# Nanobody swaps against a NIPSNAP family protein

The target is a NIPSNAP family protein from a Rhodospirillaceae bacterium.

Target sequence: MIYEERIYTIQPGKMVEYLKNYEELGLPVQKEVLGRLVGFWHTEVGGLNKVVHIWGYDSLDDRLEKRQILASHPDWPTYLDVALPLIIEQENRVLIPASFSPLK

Starting nanobody, numbered sequentially along its chain: QVQLQESGGGLVQAGGSLRLSCAASGNVDILDLMGWYRQAPGKEREFVAAILADGYTYYADSVKGRFTISRDNAKNTVYLQMNSLKPEDTAVYYCASLDDGYWGQGTQVTVSS

In silico complex, binder last:
């Protein structure tokens, strides 16, 4: 298993709107076509206005295939229309679990 | 790895036009969602425009009708045509691959009154 961590910085004051739009429009599409959602968090303390979400995939090829399906999904543009103006920064990284990780 | 290189920034008078380019290189397996962001001194980075591989586009309200994003998939290049430029458009403009979180170094756009 590999895991992708995605970290978005959300426009200050827009976190509630972002999470509502994601739950209603983005999440259903992503759960249909992506790997396994490990978790979705937003910051309470520290660097504010961030969401962190982690997805599991069988391999890099599995991730590539699924993200291509996401990009062409007919409902994905509807989510991007309301989400892109609220996102001001984005990072991601692909992670390999250590042998002692509870998730492998 | 994907590397993004912006070009086409510069100094222009208000009402003028500039065309920005963003060339992607490296292992460009997926460049499905590409976009432009900008950051003026002392301000938060803000969304400008984005384009999907199939040509679907998104614009911030502040640039609708003045800016046009386009892409050439054969060249792995994204463009931002900026018309009717205003002093408030002055910023560093960043190209981004939003699929994988790659960002360019930025190109300065300065609009004089």
């Amino acid at each position: 298993m590999i895991y992708e961590e995605r970290i978005y910085t959300i426009q200050p004051g827009k976190m509630v709107e972002y999470l509502k739009n994601y739950e209603e429009l983005g999440l259903p599409v992503q759960k249909e076509v992506l790997g396994r959602l490990v978790g979705f968090w937003h910051t309470e303390v520290g660097g504010l206005n961030k969401v962190v979400h982690i997805w599991g995939y069988d391999s890099l090829d599995d991730r590539l295939e699924k993200r291509q399906i996401l990009a062409s999904h007919p409902d994905w543009p509807t989510y991007l229309d309301v989400a892109l103006p609220l996102i001001i920064e984005q990072e991601n990284r692909v992670l390999i679990p250590a042998s002692f990780s509870p998730l492998k | 790895q994907v590397q993004l290189q912006e070009s086409g920034g510069g100094l222009v008078q208000a009402g003028g036009s500039l065309r920005l380019s963003c060339a992607a290189s490296g292992n460009v397996d997926i460049l499905d969602l590409m976009g432009w962001y900008r950051q003026a001194p002392g301000k938060e980075r803000e969304f400008v425009a984005a384009i999907l591989a199939d040509g679907y586009t998104y614009y911030a309200d502040s640039v609708k009708g003045r800016f046009t994003i386009s892409r050439d998939n054969a060249k792995n290049t994204v463009y931002l045509q900026m018309n009717s430029l205003k002093p408030e458009d002055t910023a560093v403009y960043y190209c981004a691959s939003l699929d994988d979180g790659y960002w360019g170094q930025g190109t300065q756009v300065t609009v004089s009154s």

All structures and binding effects here are predicted from computer models, not measured.

## CDR1, CDR2 and the target's helices

Q: Should I expect swapping the binder's I to G at position 30 and Y to F at position 58 to boost binding?

A: Yes, a large boost is predicted, and this becomes the running best. In CDR1, I30 rests against target L64 and Q68, which glycine only grazes. In CDR2, F58 keeps the tyrosine's contacts with target P77, L80, D81 and L84. Dropping the hydroxyl may suit that mostly nonpolar patch, or a smaller residue 30 may let CDR1 settle, but neither swap is tested alone.

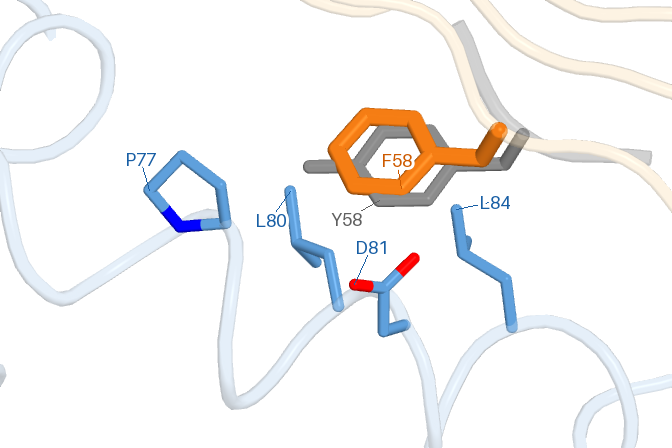
Y to F at position 58, with the old side chain gray, the new one orange, and target P77, L80, D81 and L84 blue. Dashes in these pictures mark polar contacts in a single prediction; a bond that most other predictions lack is treated as absent in the text.

## The loops around target L80 and R6

Q: Does binding rise after swapping L to W at position 52 and D to E at position 99?

A: No, predicted binding falls sharply, so the running best stands. Binder L52 lies against target L80, while D99 in CDR3 makes a backbone hydrogen bond to target R6. Both replacements are larger and might crowd the interface, but the variant cannot be placed reliably, so its contacts are unknown.

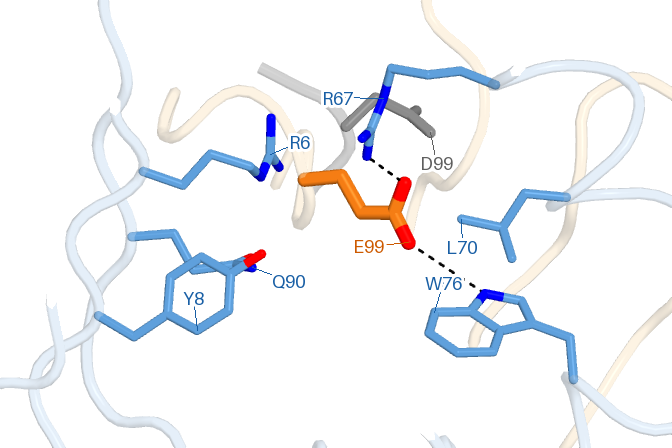
D to E at position 99, with target R6, Y8, R67, L70, W76 and Q90.

Q: Relative to the running best, would L to F at position 52 and D to S at position 100 raise or lower binding?

A: Lower it greatly, the prediction says, and neither is kept. Binder D100 sits near the like-charged target E4, but forms a salt bridge with target R63 and a hydrogen bond with N92. Serine gives up that charge, while F52 adds bulk where leucine meets target L80. Either could hurt, and no dependable pose emerges to distinguish them.

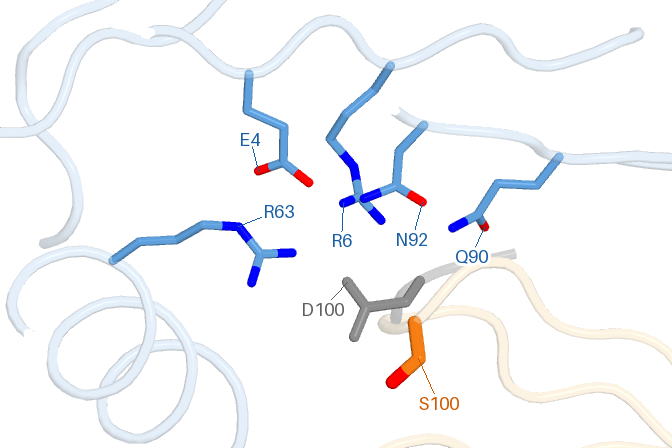
D to S at position 100, overlaid on the earlier pose, with target E4, R6, R63, Q90 and N92.

Q: So if I introduce L to F at position 33 and Y to F at position 56, does binding go down?

A: Yes, it is predicted to drop steeply, and both are discarded. Binder F33 reaches target L84 as well as L80, F56 stays on target P77, and binder D99 gains a salt bridge with target R67. However, binder L52 loses target L80. The ring at 33 may displace its neighbor, a cost the added contacts apparently do not repay.

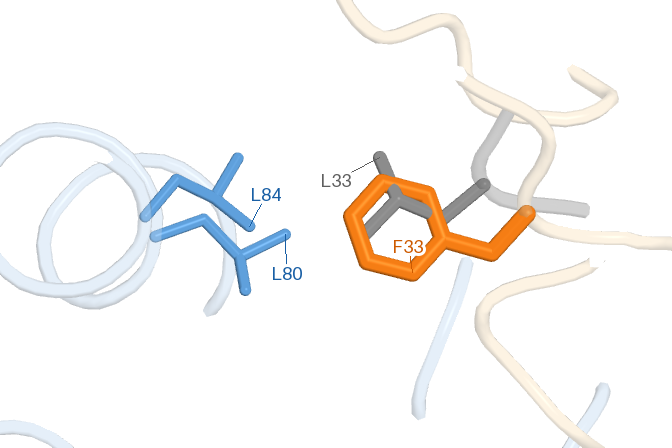
L to F at position 33, with target L80 and L84.

Q: If D to T at position 99 and G to K at position 101 were the only differences from the running best, would binding remain the same?

A: No, a large decrease is expected, so the running best stays. Binder G101 only skims target strand residues Q90, E91 and N92, and D99 bonds through the backbone to target R6. A branched threonine or a long lysine might distort CDR3, though without a trustworthy pose this is conjecture.

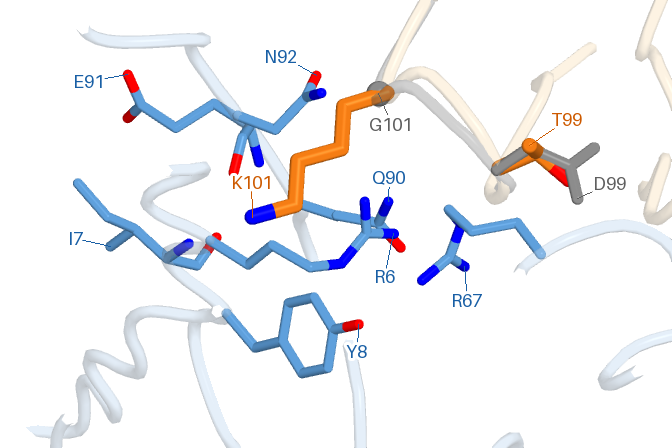
D to T at position 99 and G to K at position 101, overlaid on the earlier pose, with target R6, R67, Q90, E91 and N92.

Q: Should I expect F to S at position 58 and D to I at position 99 to boost binding?

A: No, expect a steep decline, and neither carries forward. The variant has no reliable placement. Serine is probably too small and polar to replace a ring covering target P77, L80, D81 and L84, and branched isoleucine could strain the backbone that meets target R6.

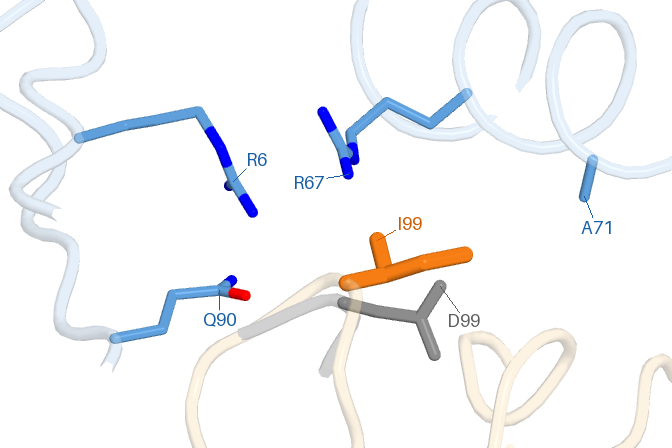
D to I at position 99, with target R6, R67, A71 and Q90.

## Around target E91 and A71

Q: Does binding rise after swapping Y to R at position 56 and G to S at position 101?

A: Yes, predicted binding rises, and both join the running best. Binder R56 keeps the contact with target P77. Where glycine hardly meets the strand, S101 rests on target Q90 and E91, hydrogen bonding to Q90 and the E91 backbone. Binder L98 also gains packing against target Q90, while binder R45 leaves target I88. A small hydroxyl plausibly suits this polar strand, although arginine may share the credit.

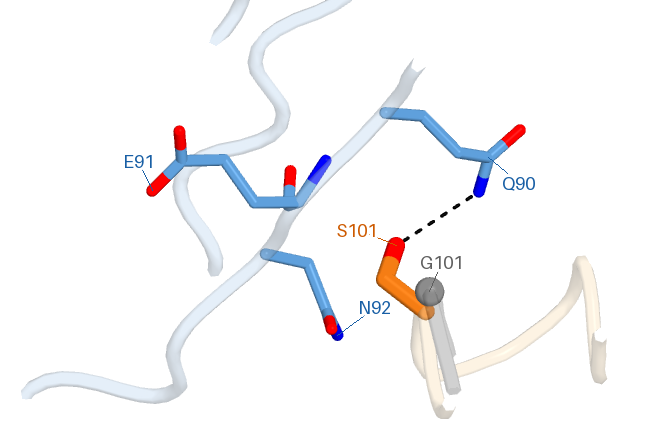
G to S at position 101, with target Q90, E91 and N92.

Q: Relative to the running best, would D to F at position 32 raise or lower binding?

A: Raise it, according to the prediction, and this is the new running best. Binder D32 meets only target A71, whereas F32 spreads across target L64, R67, Q68 and A71. This swap comes alone, so the gain belongs to it. The ring probably suits a helical surface made of leucine, alanine and the carbon stems of arginine and glutamine better than a short, charged side chain does.

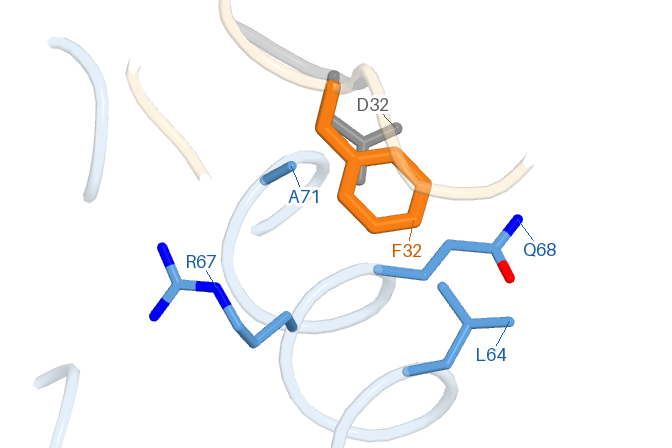
D to F at position 32, with target L64, R67, Q68 and A71.

Q: So if I introduce D to L at position 29 and F to P at position 32, does binding go down?

A: Yes, modelled binding drops, and the running best holds. Binder residue 29 only brushes target L64 either way, while P32 retains just target A71. Binder L52 loses target A71 and binder D100 loses its bond to target N92, though binder D99 gains a salt bridge with target R67. Losing the ring's broad coverage is the likeliest cause.

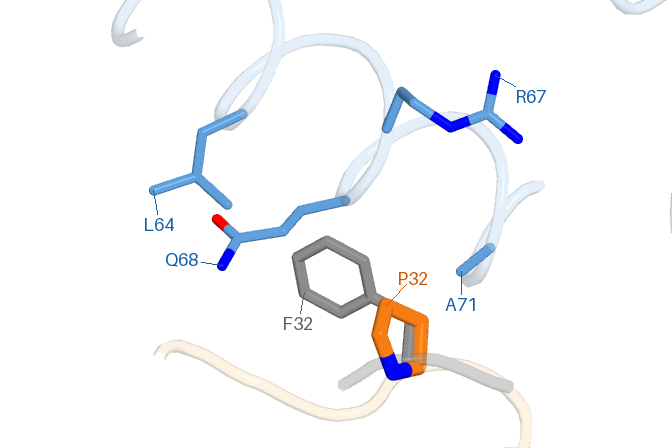
F to P at position 32, with target L64, R67, Q68 and A71.

Q: If F to P at position 32 and L to V at position 33 were the only differences, would binding remain the same?

A: No, it is predicted to decrease greatly, so both are dropped. Proline again holds only target A71, and the shorter V33 loses target L80. Binder L52 parts from both of those residues, and binder D99 trades its backbone bond to target R63 for a salt bridge with R67. Binder positions 32, 33 and 52 seem to support one another as a nonpolar cluster.

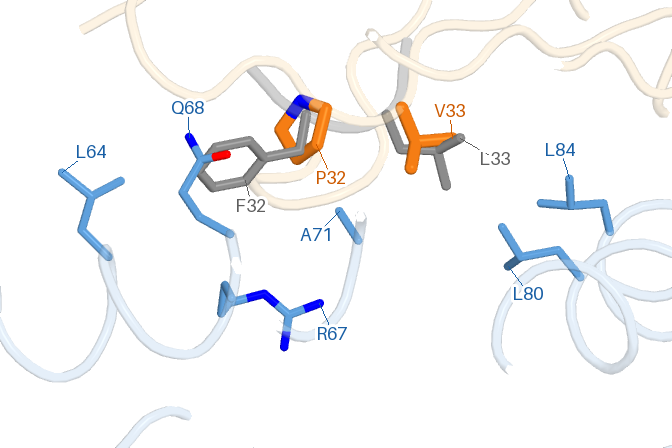
F to P at position 32 and L to V at position 33, with target L64, R67, Q68, A71, L80 and L84.

## CDR2 and its neighboring loops

Q: Should I expect D to Y at position 54 to boost binding?

A: No, expect little change, and the swap is not kept. Binder D54 has no lasting target contact, while Y54 hydrogen bonds to target Q68 and leans on A71 and S72. Binder R56 also gains a salt bridge with target D81. These added contacts do not explain the flat result.

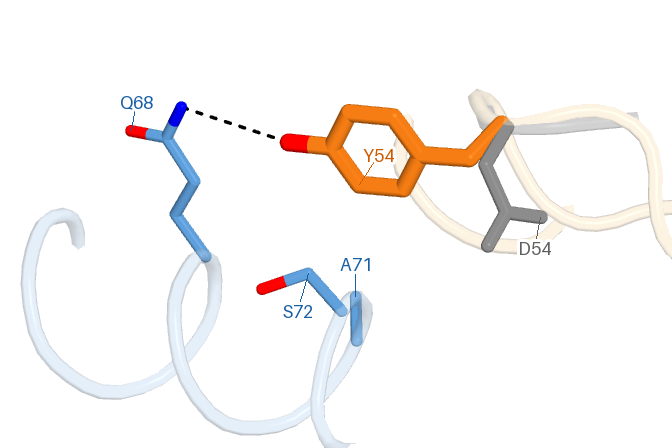
D to Y at position 54, with target Q68, A71 and S72.

Q: Does binding rise after swapping A to L at position 50 and S to H at position 101?

A: No, computed binding falls a long way, leaving the running best in place. Binder L50 presses on target L84, which alanine scarcely reaches. H101 keeps target E91 and adds backbone-mediated bonds with Q90 and N92. Yet binder L33 loses target L80, binder L52 loses target A71, and binder L98 loses its backbone bond to target Q90. The extra bulk may pry established contacts apart.

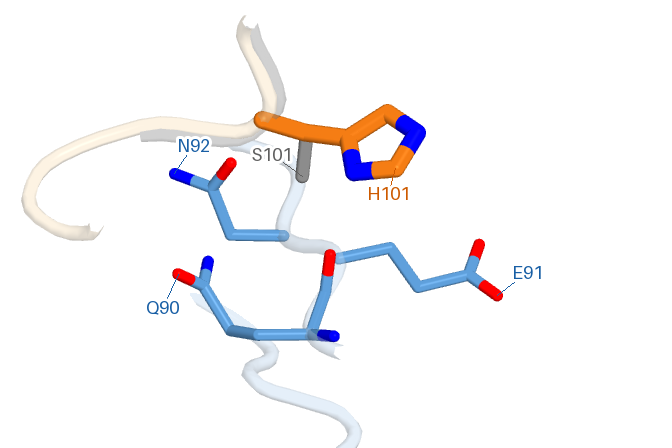
S to H at position 101, with target Q90, E91 and N92.

Q: Relative to the running best, would L to F at position 52 alone raise or lower binding?

A: Lower it, by prediction, so leucine stays. Binder F52 keeps target A71 and L80 and adds W76, and binder R45 gains a salt bridge with target E89. But binder L33 loses target L80. This mirrors the trial with F33, suggesting that two leucines can share L80 while a ring at either position excludes its partner.

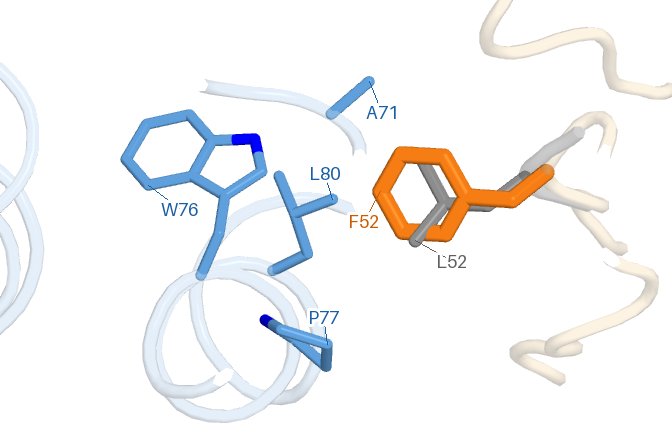
L to F at position 52, with target A71, W76, P77 and L80.

## Target strands and the P77 patch

Q: So if I introduce D to E at position 99 and S to R at position 101, does binding go down?

A: Yes, a drop is predicted, and neither is adopted. Binder E99 keeps the backbone bond to target R6 but loses the one to R63. R101 stays on target E91 and adds packing with Q90 and backbone-mediated bonds with Q90 and N92, while binder W103 loses its bond to the target Q90 backbone. Longer side chains may shift CDR3 along the strand.

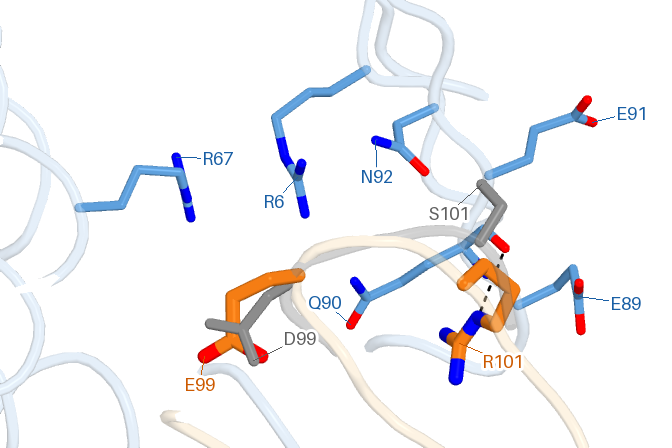
S to R at position 101 and D to E at position 99, with target R6, R67 and E89 through N92.

Q: If F to V at position 58 and D to G at position 99 were the only differences, would binding remain the same?

A: Yes, it is expected to remain about the same, and the running best is unchanged. Binder V58 loses target P77 but holds L80, D81 and L84. G99 keeps the backbone bond to target R6, though not R63, and binder R56 gains bonds to the backbone of target S72 and H73. Neither the ring nor the acid appears essential, although the swaps could offset each other.

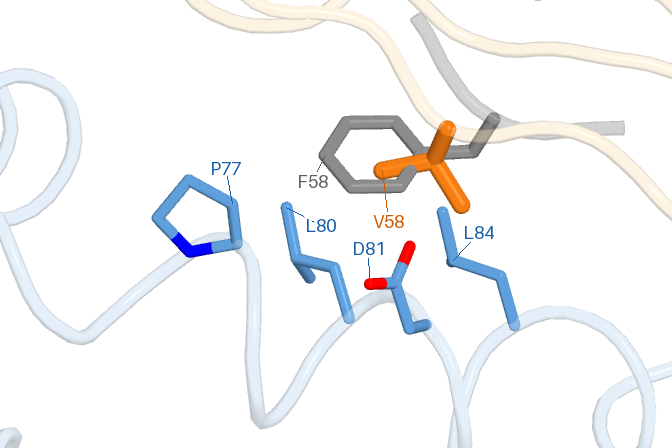
F to V at position 58, with target P77, L80, D81 and L84.

Q: Should I expect G to S at position 30 and R to K at position 56 to boost binding?

A: No, expect essentially no change, so neither is retained. Binder S30 grazes target L64 as glycine does, and K56 takes arginine's place on target P77. Binder D100 loses its bond to target N92 without evident cost. Keeping one residue small and the other long and positive probably preserves the fit.

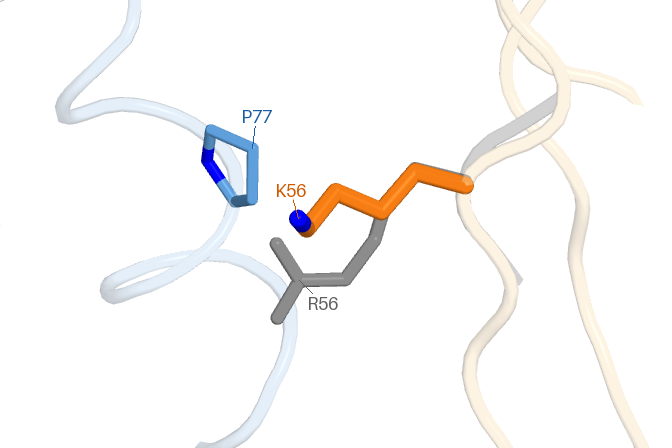
R to K at position 56, with target P77.

## The whole interface

The overall best design is the one formed when F32 is introduced, and it is predicted to bind far better than the start. It carries I to G at position 30, D to F at position 32, Y to R at position 56, Y to F at position 58 and G to S at position 101.

Final sequence: QVQLQESGGGLVQAGGSLRLSCAASGNVDGLFLMGWYRQAPGKEREFVAAILADGRTFYADSVKGRFTISRDNAKNTVYLQMNSLKPEDTAVYYCASLDDSYWGQGTQVTVSS

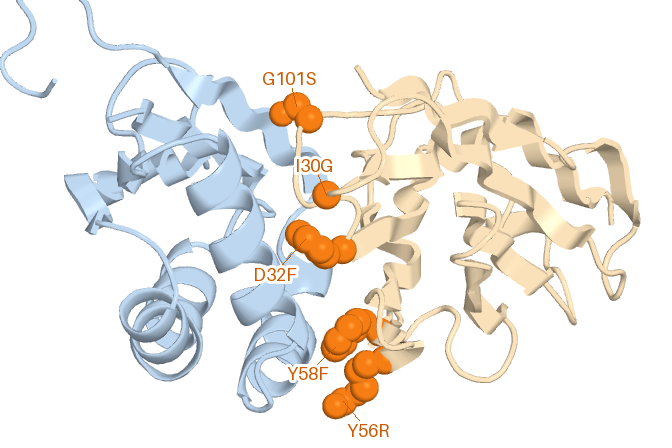
The final complex, with the target pale blue, the binder pale orange, and side chains that differ from the start as orange spheres.

On the target's helices, the predictions favor well-fitted nonpolar side chains: a ring at binder position 32 across target L64 to A71, leucines at binder positions 33 and 52 sharing target L80, and phenylalanine or perhaps valine at 58. Paired swaps also support a small residue at binder position 30 and arginine or lysine at 56.

On the strands, they favor a CDR3 that preserves the backbone bonds of binder L98 and D99 to target R6, with binder D100 paired with the nearby target R63 and a small serine at 101. Binder framework residues Y37, E44, F47 and W103 complete the interface, though none is varied.

The predictions disfavor proline at binder position 32, rings at 33 or 52, and added bulk at 50, 99 or 101, although among these only F52 is tested alone. Above all, they argue against gaining new contacts at the expense of the shared packing on target L80.